# A nanobody against a DUF2489 domain-containing protein

A tryptophan sits on one of the helices of this DUF2489 domain-containing protein from Undibacterium, in a site that also presents methionine, histidines and several acidic side chains. All structures and binding outcomes here are computed, not measured.

Target sequence: MNHEDYVQSVHGQIVKTAMAMQSGEMSYLLGARKLDALRHEASVKNDDEDFMVFVAIASDTDDFPLGTVREYWDKDALAKLQPEIDAAETWAREHSEHICAKLIRRFS

Starting nanobody: QVQLVESGGGLVQPGGRLRLSCAASGFLDSFILIQWYRQSPGTERELVAAITTVRGRTDYGDSVKGRFTISRDNAKTTVYLEMNSLKPEDTATYYCSALNSYGSYWGRGTQVTVSS

Co-folded model of the target and the binder:
Amino acid sequence: MNHEDYVQSVHGQIVKTAMAMQSGEMSYLLGARKLDALRHEASVKNDDEDFMVFVAIASDTDDFPLGTVREYWDKDALAKLQPEIDAAETWAREHSEHICAKLIRRFS
Amino acid sequence: QVQLVESGGGLVQPGGRLRLSCAASGFLDSFILIQWYRQSPGTERELVAAITTVRGRTDYGDSVKGRFTISRDNAKTTVYLEMNSLKPEDTATYYCSALNSYGSYWGRGTQVTVSS
Repeated sequence: MNHEDYVQSVHGQIVKTAMAMQSGEMSYLLGARKLDALRHEASVKNDDEDFMVFVAIASDTDDFPLGTVREYWDKDALAKLQPEIDAAETWAREHSEHICAKLIRRFS
Repeated sequence: QVQLVESGGGLVQPGGRLRLSCAASGFLDSFILIQWYRQSPGTERELVAAITTVRGRTDYGDSVKGRFTISRDNAKTTVYLEMNSLKPEDTATYYCSALNSYGSYWGRGTQVTVSS
């Protein structure tokens, strides 16, 4: 795969991720982490304004157990932390769902 | 709709320190990230420091890490940049920037000059 094909595949992953966040298939917290990682291979500036929103969300929530890592956490600790995670999800959606639509338009 | 005003710049000797302030006219809770950038004539703007608005997570440019500290007040209306061990290469115009889902908002900048 040449570089241009790879970058286009990354752009496709960005769109799929943003769509999954909008549909509820992927949480905004996990989506922010994925978009943060994908930006490094998307041929965009390190401080690209559309991605910086997700960088900030990922950074603010980087210590939350999300996805499969939750299997290794104490169940009582998870239950105690879950209300904060849920609030962060709502906050993340409120501040970034507009950008998801923007990414879809930009990279489609 | 939002104004950002930087202050605290000036002339200082090498090894000295300064504290920059960024005051917001408006609610900072609509922003996700507050940043300090700097720019010297003939160069591109450089990220200096960033702080997230909810949990206050910080990040720094490599050239200032360990010397500069970004923080904000409890009222969430002012963001600070404490600059220690200043060097001549820190001479620049320093800009405060705030980011939300609609874009970045910028102050007019404050000059920092580090010279003997």

Numbering is sequential along each chain, not by an antibody scheme. The nanobody's CDR1 lies against target M52, V53 and W91, its CDR2 reaches the stretch around D60, and its CDR3 spans E49 to H98. Each variant is built on the running best and compared with it.

## R to L at position 55

Now, when it comes to R to L at position 55, predicted binding gets much worse. The CDR2 arginine hydrogen-bonds to target D60, rests against F64 and forms salt bridges with D63 and E84. Leucine cannot pair with these acids, and the variant has no reliable placement.

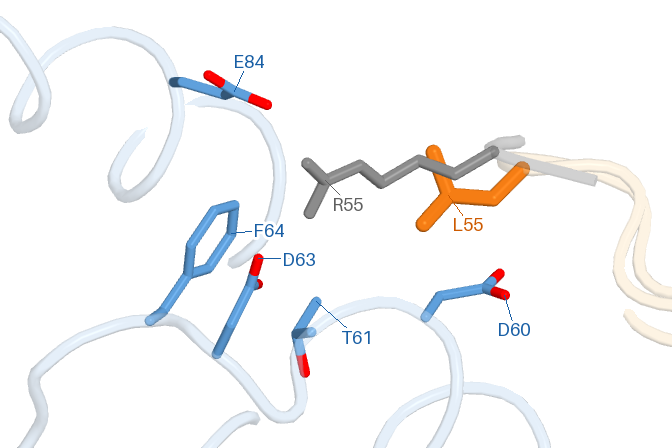
R to L at position 55 near target D60, D63, F64 and E84, with the old side chain gray, the new one orange and target residues blue. Each close-up shows one of several predicted models, with close polar atoms joined by dashes; the discussion ignores those that don't recur across predictions.

## R to G at position 57

Our model suggests that R to G at position 57 severely hinders recognition. This CDR2 arginine lies against target S59 and pairs with D62 and D63. Glycine removes the side chain and adds flexibility, and no dependable complex emerges.

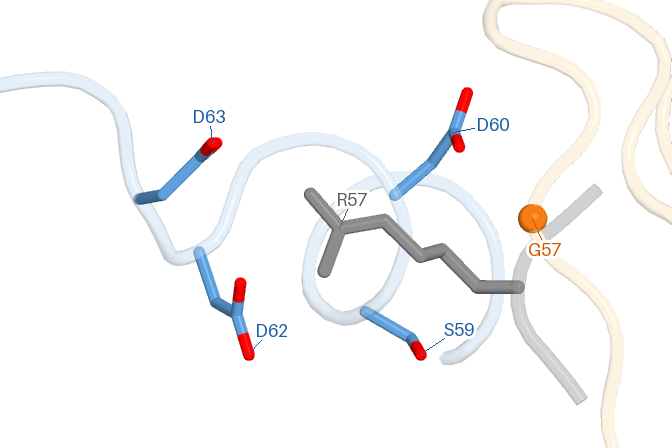
R to G at position 57, with target S59, D62 and D63.

## T to E at position 52

T to E at position 52 appears to impair predicted binding greatly. The CDR2 threonine touches target A56 and hydrogen-bonds to D60. The variant's placement is uncertain, but a longer, negative side chain plausibly crowds this spot and repels D60.

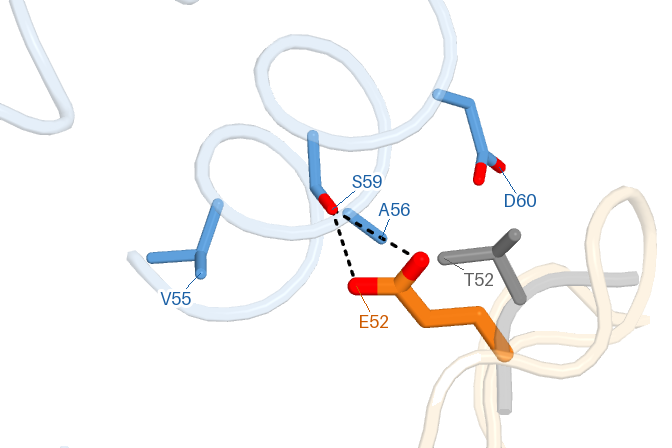
T to E at position 52, with target A56 and D60.

## R to Y at position 57

With R to Y at position 57, modelled binding falls sharply, and no trustworthy arrangement is found. Tyrosine offers bulk and a hydroxyl, which apparently cannot replace arginine's charge beside target D62 and D63.

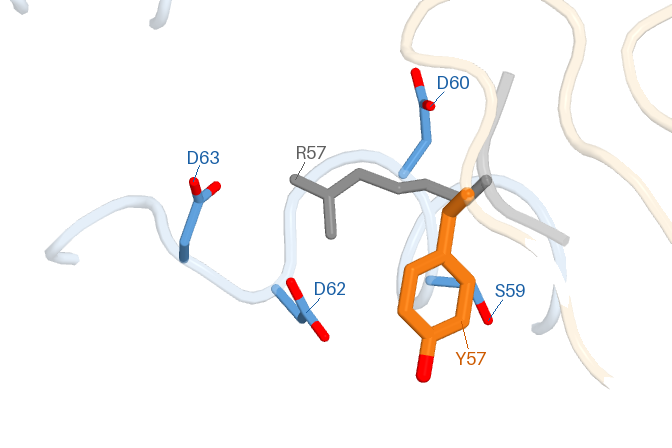
R to Y at position 57, with target S59, D62 and D63.

## R to Y at position 55

The model suggests that R to Y at position 55 strongly weakens recognition. A ring might suit target F64, but it cannot form the salt bridges to D63 and E84. The nanobody again lacks a convincing placement.

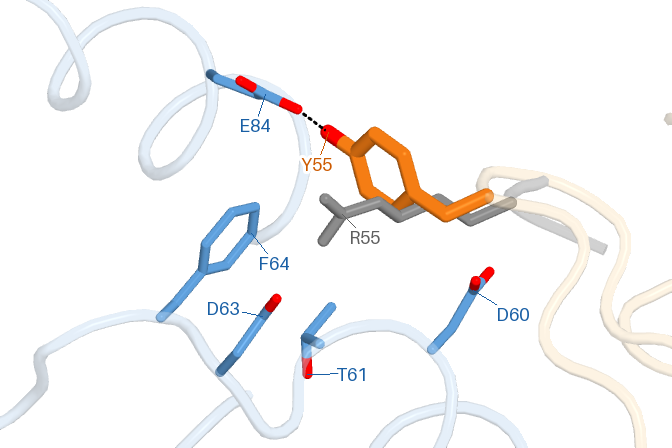
R to Y at position 55, with target D63, F64 and E84.

## S to F at position 104

S to F at position 104 appears to have little effect on predicted binding. The CDR3 serine hydrogen-bonds to target E49, whereas phenylalanine rests against E49 and M52. The trade seems roughly even, and the starting design remains the running best.

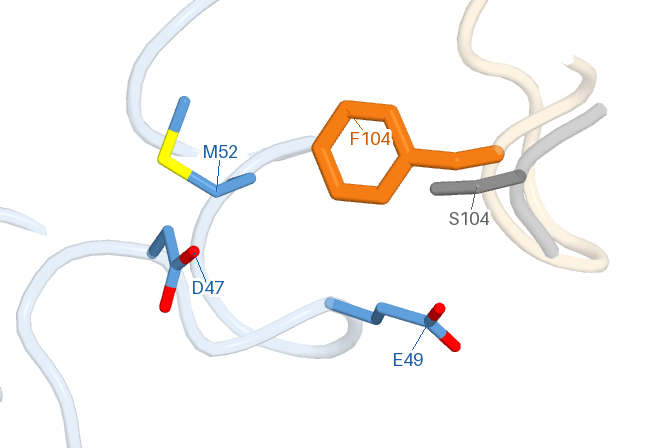
S to F at position 104, with target E49 and M52.

## I to Y at position 32 and R to K at position 55

When it comes to I to Y at position 32 with R to K at position 55, predicted binding gets better. In CDR1, tyrosine keeps isoleucine's contacts with target V53, W91 and H95 and extends to M52 and A56. Lysine keeps the D60 hydrogen bonds and D63 salt bridge but loses F64 and E84. Nanobody framework residue Y37 gains a hydrogen bond to target D47. Neither mutation can be credited alone, and both enter the running best.

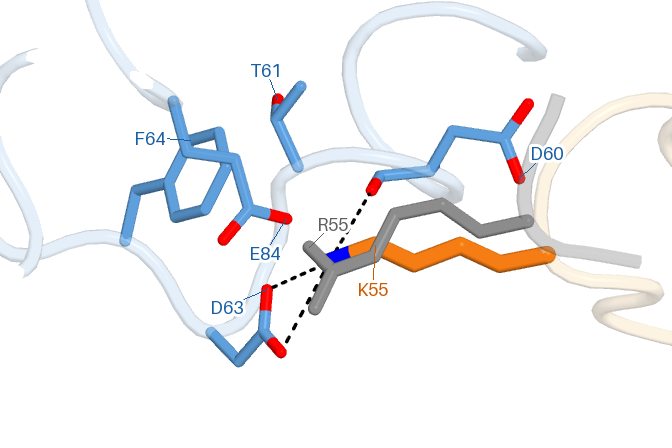
R to K at position 55, with target D60, D63, F64 and E84.

## R to A at position 57

Our model suggests that R to A at position 57 greatly hinders recognition, leaving the complex ill defined. Alanine gives up the salt bridges to target D62 and D63 without glycine's flexibility, so the missing charge is the likelier cause in both cases.

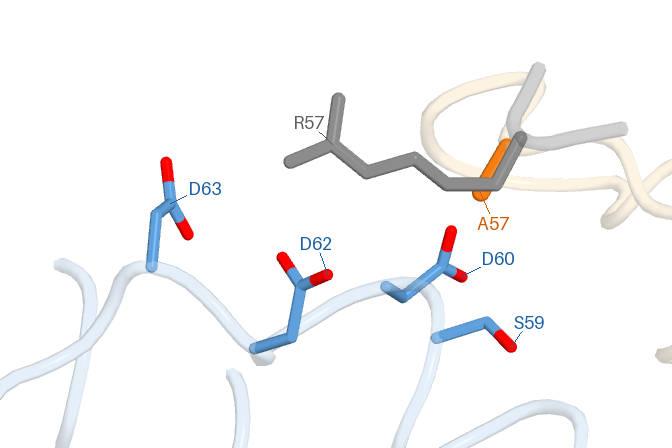
R to A at position 57, with target S59, D62 and D63.

## K to H at position 55

K to H at position 55 appears to impair modelled binding severely. Histidine hydrogen-bonds to target D60 and E84 and touches F64, but the D63 salt bridge disappears, as does the bond from nanobody Y37 to target D47. Histidine is mostly uncharged at neutral pH, which suggests that hydrogen bonds cannot substitute for charge here.

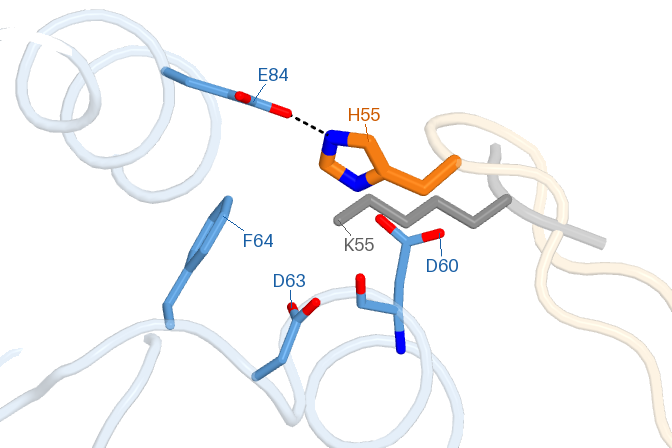
K to H at position 55, with target D60, D63, F64 and E84.

## R to D at position 57

As for R to D at position 57, predicted binding gets far worse. Aspartate hydrogen-bonds to target S59, but it forfeits arginine's salt bridges and puts negative charge near D60 and D62. Nanobody K55 picks up D62, apparently too little to offset the likely repulsion.

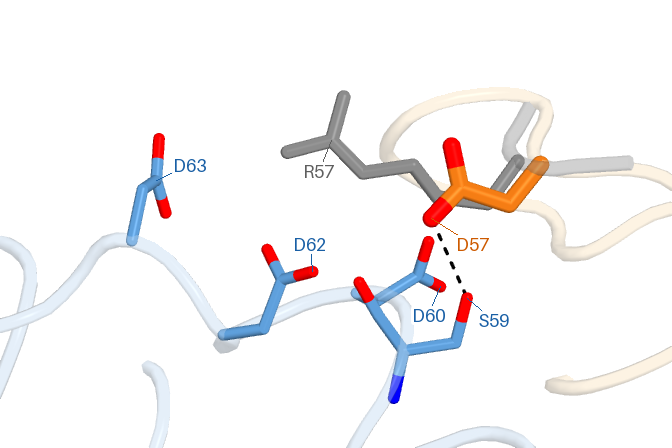
R to D at position 57, with target S59, D60 and D62.

## R to K at position 57

The model suggests that R to K at position 57 enhances recognition. Lysine retains the hydrogen bond to the backbone of target S59 and the D62 salt bridge, though it loses D63. Elsewhere, nanobody S104 regains its hydrogen bonds to target E49. Preserved charge probably explains why lysine is tolerated, but the local contacts do not show why it outperforms arginine. This variant becomes the running best.

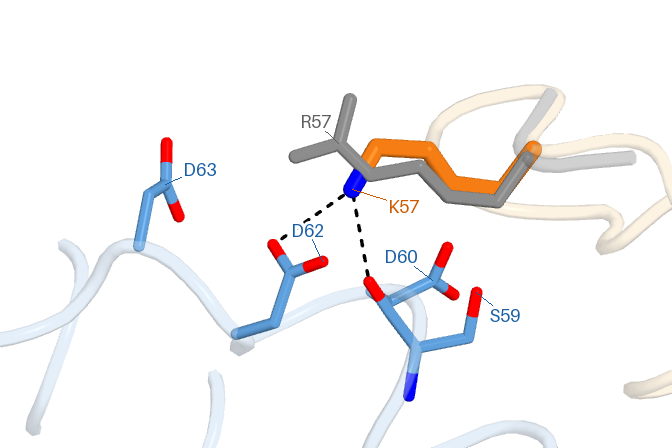
R to K at position 57, with target S59, D62 and D63.

## S to D at position 101

S to D at position 101 appears to leave predicted binding about the same. The CDR3 serine rests against target H95, while aspartate only grazes H95 and H98. Nanobody R45 gains a salt bridge to target D47 as Y37 loses its bond there. These shifts may cancel, and serine stays.

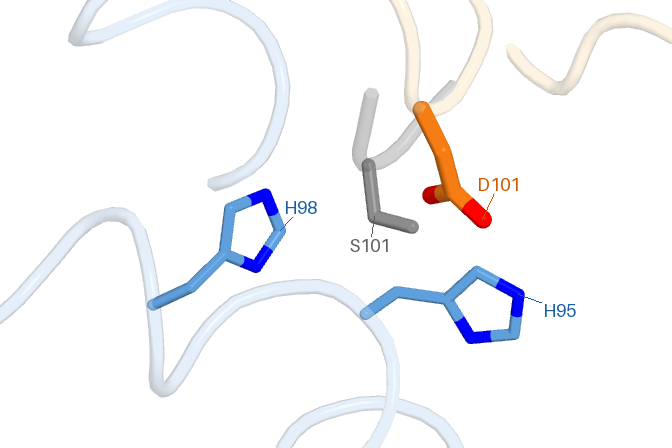
S to D at position 101, with target H95 and H98.

## Q to L at position 35

Now, with Q to L at position 35, expected binding improves. Glutamine only brushes target M52, and leucine makes no lasting target contact, so direct contacts do not explain the gain. Leucine may help settle the neighboring loops, since nanobody S101 now reaches target I99. The mutation joins the running best.

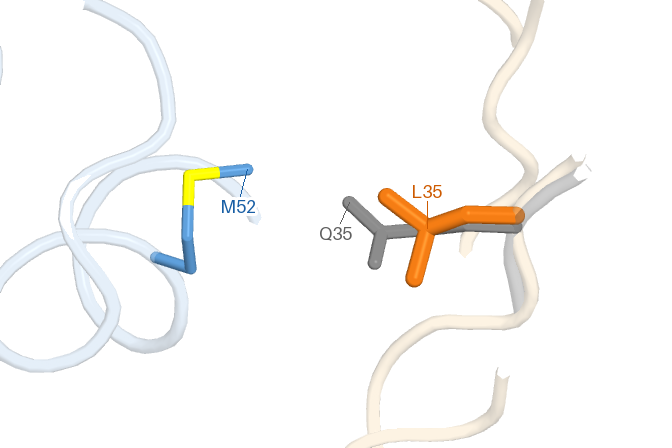
Q to L at position 35, with target M52.

## L to V at position 33

Our model suggests that L to V at position 33 hinders recognition. Both CDR1 side chains touch target M52, so the contacts reveal no clear cause. The shorter, β-branched valine may fill the space less well.

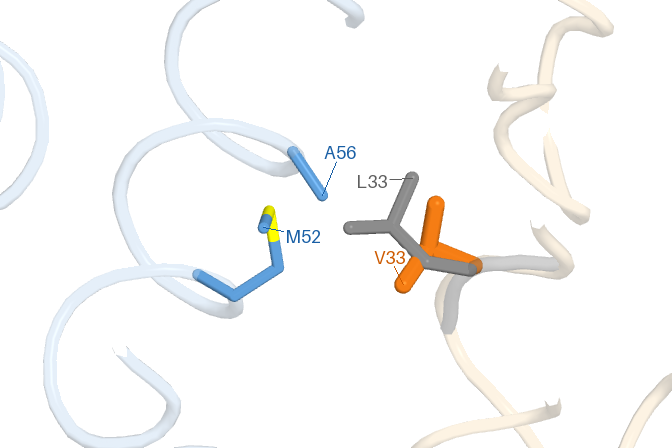
L to V at position 33, with target M52 and A56.

## S to G at position 30 and S to D at position 104

Together, S to G at position 30 and S to D at position 104 appear to impair predicted binding greatly. Glycine makes a backbone hydrogen bond to target H95, which serine only skims. Aspartate loses the hydrogen bond to target E49, and nanobody S101 and Y102 lose their packing against target I99 and H98, respectively. Repulsion from E49 is plausible, but the two mutations cannot be separated.

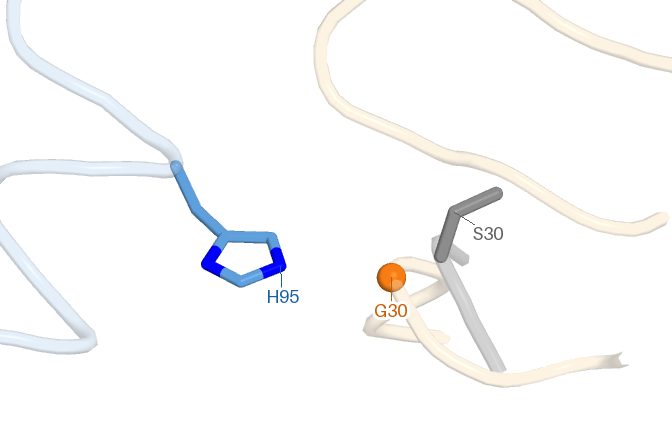
S to G at position 30, with target H95.

## S to N at position 101

When it comes to S to N at position 101, modelled binding stays about where it was. Asparagine trades serine's contact with target I99 for H95 and H98, bonding to H98 through the backbone, while nanobody Y102 loses that histidine. The exchange brings no clear gain, so serine is kept.

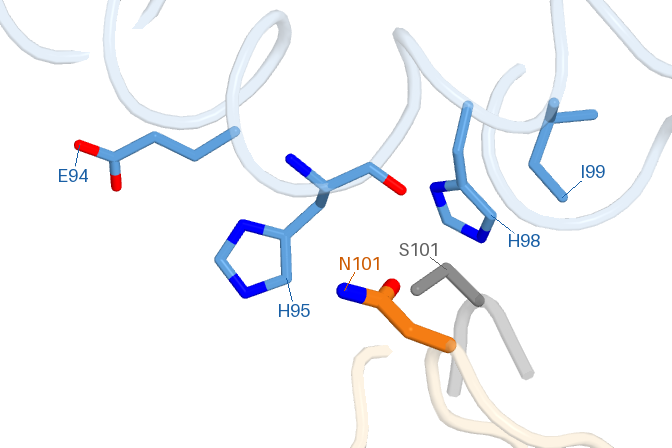
S to N at position 101, with target H95, H98 and I99.

## What the target wants

The best design overall carries Y32, L35, K55 and K57. It is predicted to bind far better than the start, with a confidently modelled interface.

Final nanobody: QVQLVESGGGLVQPGGRLRLSCAASGFLDSFYLILWYRQSPGTERELVAAITTVKGKTDYGDSVKGRFTISRDNAKTTVYLEMNSLKPEDTATYYCSALNSYGSYWGRGTQVTVSS

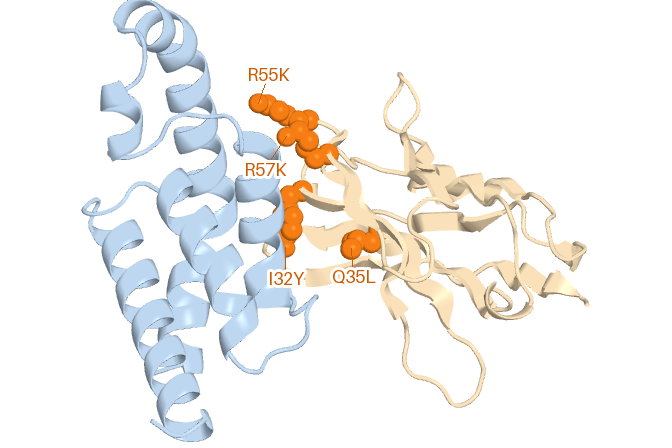
The final complex, with the target pale blue, the nanobody pale orange and side chains that differ from the start as orange spheres.

Above all, the predictions favor positive charge at nanobody positions 55 and 57. In the final design, K55 meets target D60 and E84, and K57 meets S59 and D62. Between the basic residues, lysine is preferred at 57, while at 55 its advantage is not isolated. Small, polar T52 also bonds to target D60.

Nonpolar contacts complete the interface. Nanobody Y32 covers target M52, V53 and W91, supported by L33 and L99 at M52 and V54 at W91. Leucine is favored over valine at 33 and over glutamine at 35. Position 101 accepts serine, aspartate or asparagine, and 104 accepts serine or phenylalanine.

The predictions argue against uncharged residues at 55 or 57, and against acids facing the target's aspartates from 52 or 57. More tentatively, they also disfavor an acid at 104, opposite target E49.